# A nanobody against a Rhodobacterales phosphopantetheine-binding protein

The starting design is a 124-residue nanobody that rests all three CDR loops on a largely helical surface of its target, a phosphopantetheine-binding protein from Rhodobacterales. All structures and binding effects here are computed, not measured.

Target sequence: MTNTEYRALFLEELTRIAPDIEADTVADDEHIQDDLGLDSMDVLNLVTALHTRLGFDIPEGDYPRIETPAKAAAYLAERAAASEGA

Starting design: EVQLVESGGGVVQPGRSLRLSCAASGFSIKMYEMHWVRQAPGKGLEWIGNIRVVGKTNYNPSLKSLVTISRDDSTNTLYLQMNSLRAEDTAIYYCAREDVAYYRGVYGGIEFSWGKGTLVTVSS

Predicted complex (target, then binder):
């Protein structure tokens, strides 16, 4: 999958958790907590859903790397490539 | 609308090979974990294996040497290759899409969307 496809997967789960957010209006640099209003429970639900979809865990130390759509797309692509190599 | 349509079933002789297809519509198959499951007459569901979004496959240990799961992202189709078929492989074969279930925005586990199945009968 491409970074664009990982971004789409990320926003799919984000909008299922926070359905008042429209995926096509989210900018690549919008912060999911500071700009989009997710709380810590929403972030936990998002991480858990991404784990289910992709088959790898997102350690708490990596949460800063999924805080915007651009960062999340790059992070998920990197982690997915590492999972294939493993 | 999510739809899964299995095909390629039929009557085959023991020892032969068969490839089943699952045509997906309403979603991109590469973006979801996909499964094959079968149900022999009078028995419960038996998991065959899956293919993850990242492309890794996992198999039921009892079937691992006999089956191969693959997908073709360009045709949005999942495949099950079965070799050295035996009478005990007679079953309805289903493909399934794994997705996240939510309750009011809260992670609720996994849910499956199922196809209608395709019948494989292994008979001399």
């Amino acid at each position: 999958m491409t970074n664009t496809e990982y971004r789409a997967l990320f926003l799919e789960e984000l909008t299922r958790i926070a359905p008042d957010i429209e995926a096509d209006t989210v900018a690549d640099d919008e912060h999911i907590q500071d700009d989009l209003g997710l709380d810590s429970m929403d972030v936990l639900n998002l991480v858990t859903a991404l784990h289910t979809r992709l088959g790898f865990d997102i350690p708490e130390g990596d949460y800063p790397r999924i805080e915007t759509p651009a960062k999340a797309a790059a992070y998920l692509a990197e982690r997915a490539a590492a999972s294939e190599g493993a | 609308e999510v739809q899964l349509v299995e095909s390629g079933g039929g009557v085959v002789q023991p020892g032969r090979s068969l490839r089943l297809s699952c045509a997906a519509s309403g979603f991109s198959i590469k973006m979801y974990e996909m499964h094959w499951v079968r149900q022999a007459p009078g028995k419960g569901l038996e998991w065959i294996g899956n293919i993850r979004v990242v492309g890794k496959t996992n198999y039921n240990p009892s079937l691992k040497s006999l089956v191969t799961i693959s997908r073709d992202d360009s045709t949005n189709t999942l495949y099950l290759q079965m070799n050295s078929l035996r009478a005990e492989d007679t079953a309805i074969y289903y493909c399934a899409r794994e997705d996240v279930a939510y309750y009011r925005g809260v992670y609720g586990g996994i849910e499956f969307s199922w196809g209608k199945g395709t019948l494989v009968t292994v008979s001399s």

Numbering runs sequentially along each chain, without an antibody scheme. Residues belong to the binder unless marked as the target's.

In CDR1, K30 forms a salt bridge with target E5, while M31 and Y32 meet target R53. CDR2 supplies nonpolar contacts through V53 and V54. In CDR3, D99 pairs with target R16, and V100, Y102 and Y107 lie against the helices.

Each variant is built on and compared with the template, the best design so far.

## I110->N

I110 in CDR3 only grazes target T52. Can I order I110->N without expecting to lose binding?

Result: No, predicted binding drops sharply, and no reliable pose emerges. So slight a contact hardly explains this; isoleucine may support the loop itself.

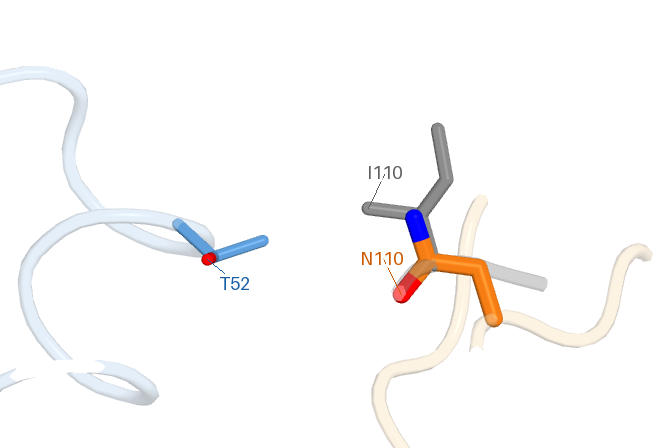
I110->N beside target T52, with the old side chain gray, the new one orange and the target blue. Only one of the repeated predictions is pictured each time, with dashes for its possible hydrogen bonds; a bond that most other predictions lack is treated as absent in the text.

## Y107->W

Y107 in CDR3 lies against target T48, A49 and T52. It hydrogen-bonds to target T52 and, through its backbone, to target N45. Does Y107->W retain less affinity than the template?

Result: Yes, it is predicted to retain far less. The binder's placement becomes uncertain. Tryptophan lacks the hydroxyl and may be too bulky against this helix.

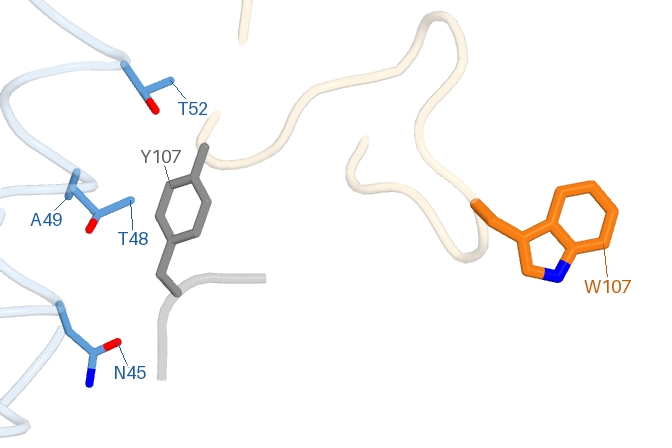
Y107->W laid onto the template's pose, with target N45, T48, A49 and T52.

## Y32->H

Y32 in CDR1 hydrogen-bonds to target E12 and rests against target R53. How does Y32->H affect affinity?

Result: Computed affinity decreases greatly. Histidine only brushes those partners, and V53 loses target M1. The shorter side chain probably cannot span the same gap.

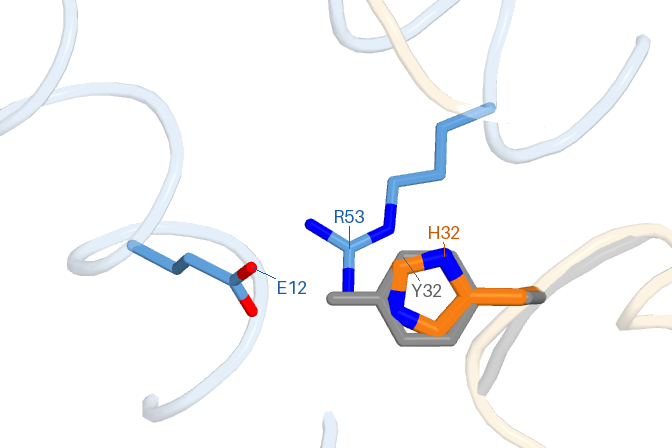
Y32->H with target E12 and R53.

## V100->W

V100 in CDR3 sits against target A49, T52 and R53, its backbone hydrogen-bonded to target R16. Does V100->W make the nanobody bind better?

Result: No, it is expected to bind much worse. There is no dependable pose to inspect, but the large indole likely crowds a space that suits valine.

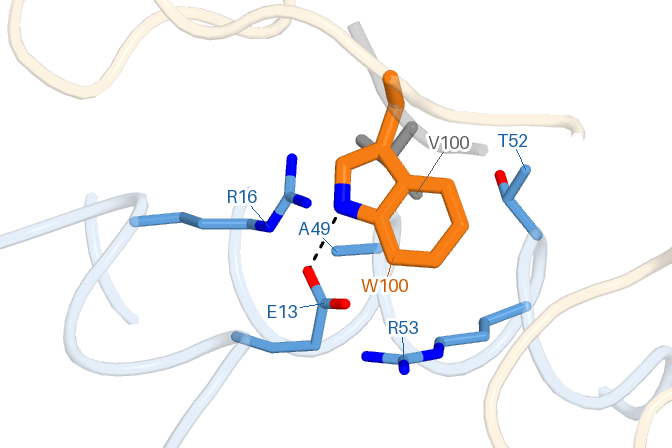
V100->W among target E13, R16, A49, T52 and R53.

## V54->W

V54 in CDR2 contacts target F56 and A80. Does V54->W retain, exceed or fall short of the template's binding?

Result: It retains about the same predicted binding, and the template stays. Tryptophan keeps both contacts, reaches target S83 and E84, and hydrogen-bonds to the backbone of target L54. M31 gains target E5, while K30 loses target M1. There seems to be room here, but the extra contacts bring no clear benefit.

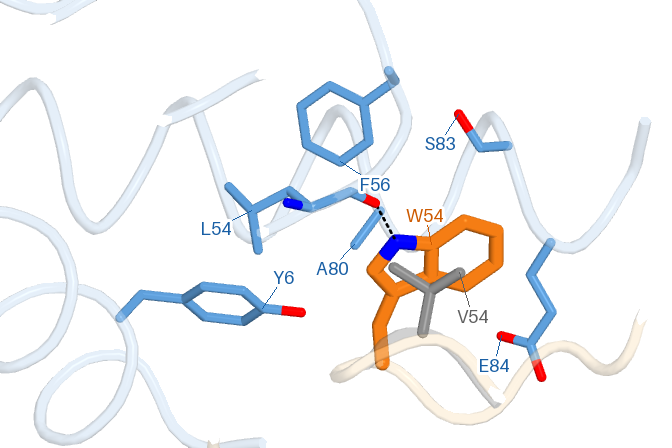
V54->W with target Y6, L54, F56, A80, S83 and E84.

## Y32->P

Y32 links CDR1 to target E12 and R53. Can I order Y32->P without worrying about binding?

Result: No, modelled binding falls steeply, with no convincing pose. Proline removes both ring and hydroxyl, and may also distort the loop's backbone.

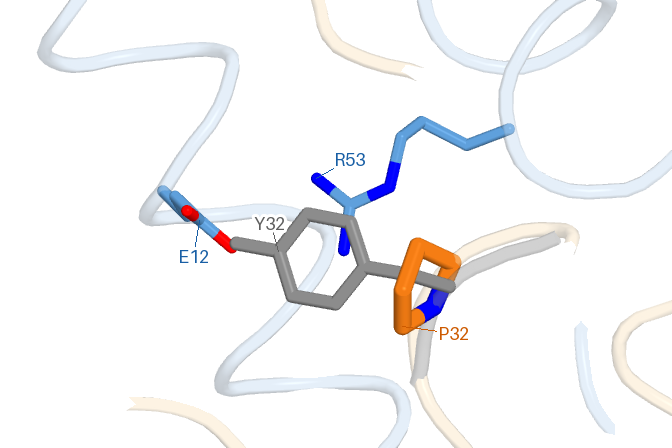
Y32->P laid onto the template's pose, with target E12 and R53.

## V100->L

The side chain of V100 nestles against target A49, T52 and R53. Does V100->L retain less affinity than the template?

Result: Yes, much less is predicted, and the binder cannot be placed reliably. Leucine is also nonpolar and just one carbon larger, so together with tryptophan it suggests a tight limit on size or shape.

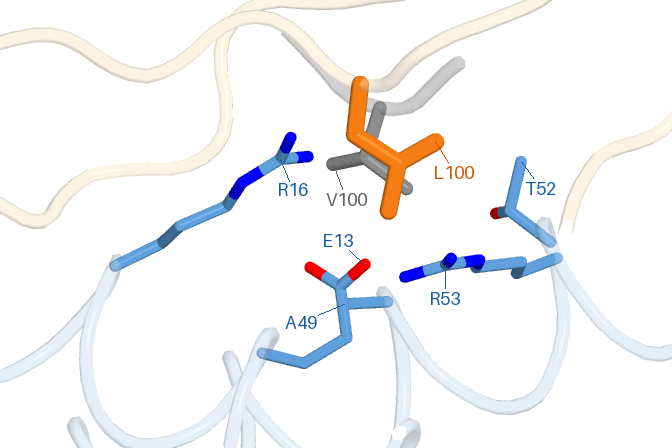
V100->L among target E13, R16, A49, T52 and R53.

## Y32->D

Y32 offers a hydrogen bond to target E12 and a flat face to target R53. What does Y32->D do to affinity?

Result: Predicted affinity decreases sharply, leaving no trustworthy pose. Aspartate lacks tyrosine's reach, and its charge may repel target E12.

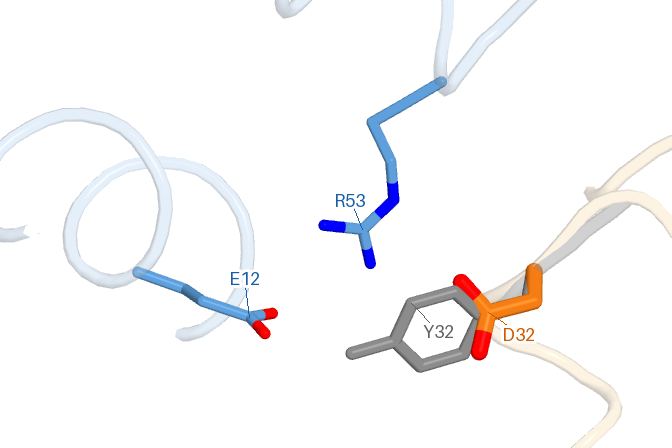
Y32->D laid onto the template's pose, with target E12 and R53.

## E33->I

E33 in CDR1 makes only glancing contact with target T52. Does E33->I improve binding?

Result: Yes, predicted binding goes up, and the change enters the template. Isoleucine lies against target R53, while V100 trades that residue for target E13. A nonpolar side chain probably suits the hydrocarbon stretch of the arginine, with which glutamate forms no salt bridge.

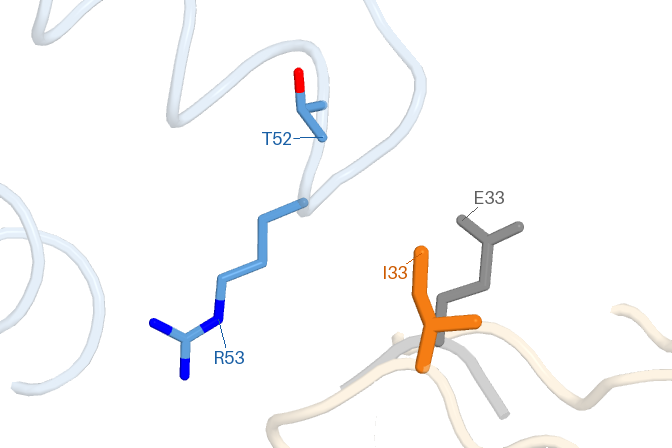
E33->I with target T52 and R53.

## R52->F

R52 in CDR2 skims target T52, L54 and G55. Does R52->F retain, exceed or fall short of the template's binding?

Result: It is predicted to exceed it, and is carried forward. Phenylalanine settles on target G55, V100 returns from target E13 to target R53, and I110 closes on target T52. Lacking a side chain, that loop glycine likely leaves exposed backbone for a flat ring to cover.

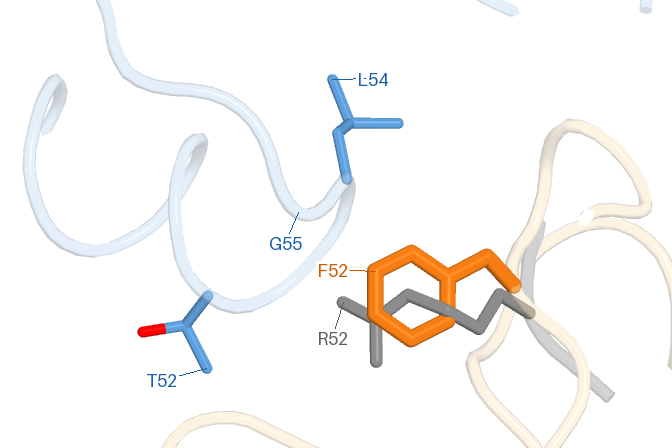
R52->F with target T52, L54 and G55.

## F52->H

F52 now covers target G55. Can I order F52->H without expecting a loss?

Result: No, computed binding drops heavily, and the pose is uncertain. A ring alone seems insufficient, as histidine is smaller and more polar than phenylalanine.

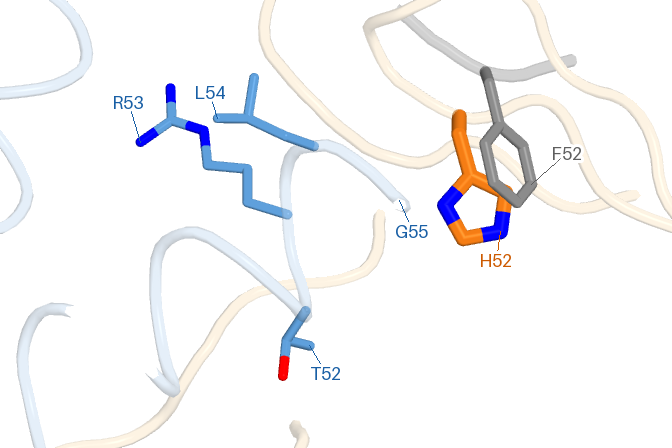
F52->H with target T52, R53, L54 and G55.

## V53->Q

V53 in CDR2 touches target M1 and L54. Does V53->Q retain less affinity than the template?

Result: No, it is predicted to hold more, and becomes the template. Glutamine keeps both contacts and hydrogen-bonds to the backbone of target R53, a plausible source of the gain. M31 picks up target E5, I33 meets target L54 and K56 reaches target E84, though K30 leaves target M1.

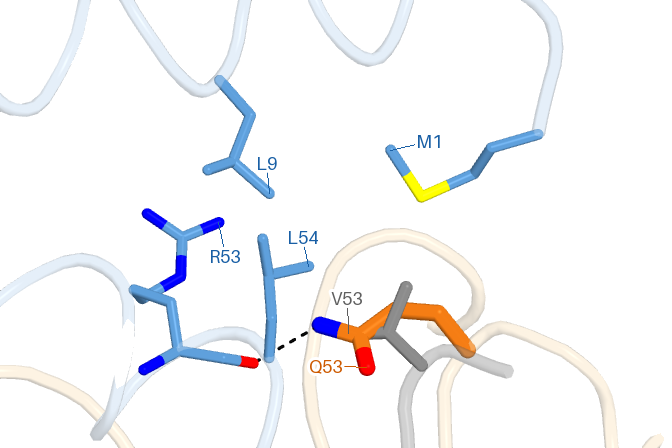
V53->Q with target M1, L9, R53 and L54.

## E98->Q

E98 in CDR3 scarcely reaches target T52. How does E98->Q affect affinity?

Result: Modelled affinity increases, and the change is kept. Glutamine hydrogen-bonds to the backbone of target T52, and K56 to that of target S83. An amide can donate a hydrogen bond to a carbonyl where a carboxylate cannot, which may explain the improvement.

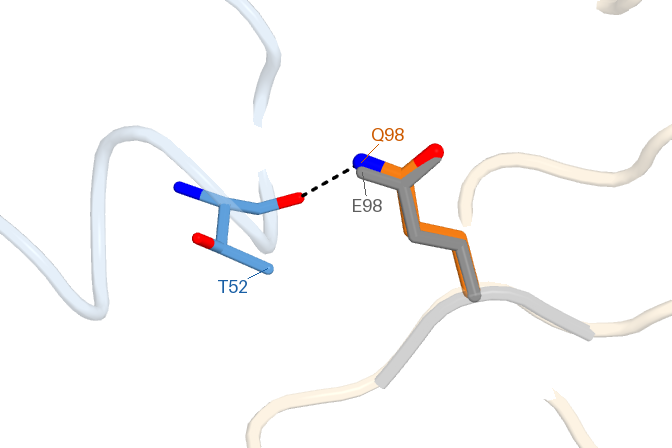
E98->Q beside target T52.

## Y102->E

Y102 in CDR3 hydrogen-bonds to target E13 and leans on target R16 and I17. Does Y102->E make the nanobody bind better?

Result: No, predicted binding is far worse. Glutamate finds no lasting contact, V100 loses its bond to target R16, and Y107 leaves target T48. New contacts from M31 to target L9 and Y107 to target I17 do not compensate. Lost ring packing and repulsion from target E13 are likely causes.

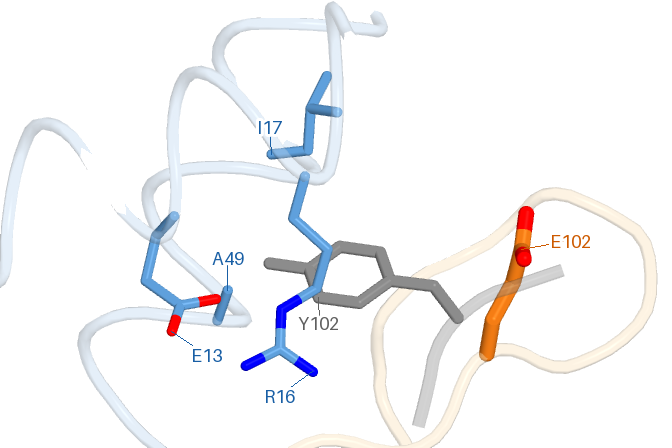
Y102->E with target E13, R16, I17 and A49.

## G105->I

G105 in CDR3 lightly brushes target R16, I17 and N45. Does G105->I retain, exceed or fall short of the template's binding?

Result: It is predicted to fall far short. Isoleucine makes no stable contact. Although M31 gains target L9, hydrogen bonds vanish from V100 to target R16 and from Y107 to target N45 and T52. Glycine probably permits a loop shape that positions these neighbours.

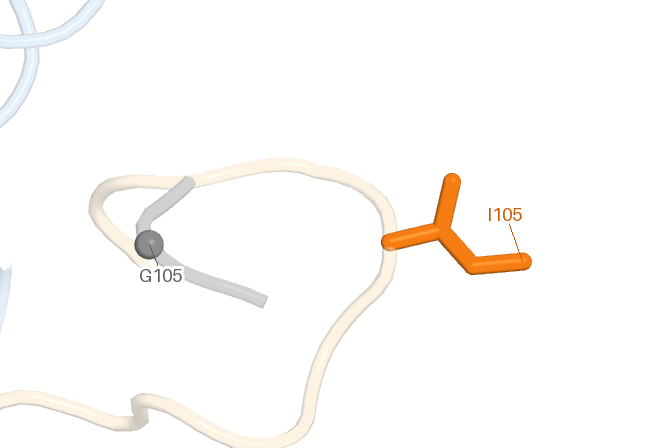
G105->I with the template laid onto the variant's pose and no target residue close enough to draw.

## Y102->L

Y102 covers target R16 and I17 while bonding to target E13. Can I order Y102->L without worrying about binding?

Result: No, binding is expected to drop, though less than with glutamate. Leucine keeps the packing but loses the hydrogen bond. M31 gains target L9, and the G105 backbone bonds to target N45. Nonpolar bulk apparently does only part of tyrosine's job.

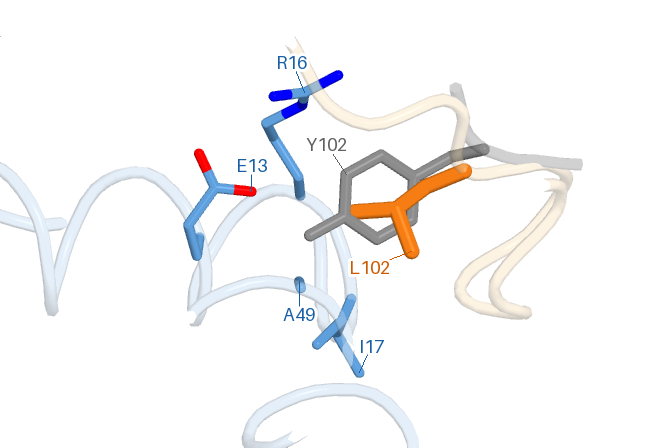
Y102->L with target E13, R16, I17 and A49.

## E33->I + R52->F + V53->Q + E98->Q

The best design combines these four changes. Its predicted binding is far better than the starting design's, and its interface is modelled with confidence.

Final design: EVQLVESGGGVVQPGRSLRLSCAASGFSIKMYIMHWVRQAPGKGLEWIGNIFQVGKTNYNPSLKSLVTISRDDSTNTLYLQMNSLRAEDTAIYYCARQDVAYYRGVYGGIEFSWGKGTLVTVSS

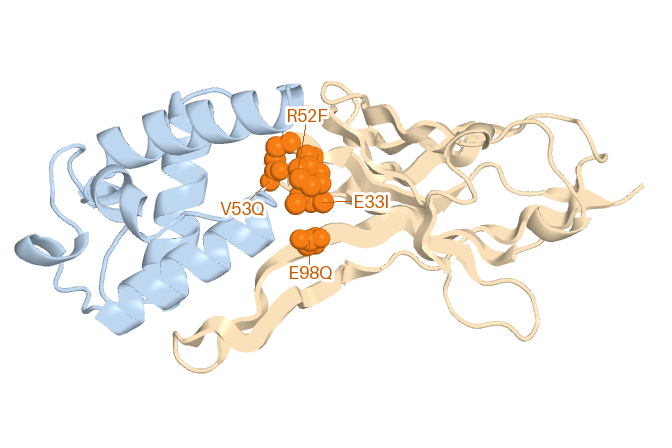
The final complex, with the target pale blue, the binder pale orange and the changed side chains as orange spheres.

## What this target wants

The predictions favor tyrosines at binder positions 32, 102 and 107, each combining packing with a hydrogen bond, to target E12, E13 and T52 respectively. They also favor keeping compact V100, flexible G105 and nonpolar I110 in CDR3.

Along target T52 to G55, they prefer uncharged partners: isoleucine at 33 and phenylalanine at 52 for packing, and glutamines at 53 and 98 to bond with the target's backbone. Binder position 54 accepts tryptophan without a clear gain.

They argue against shortening the tyrosines at 32 and 102 or putting acids there, enlarging positions 100, 105 or 107, and replacing F52 or I110 with polar side chains.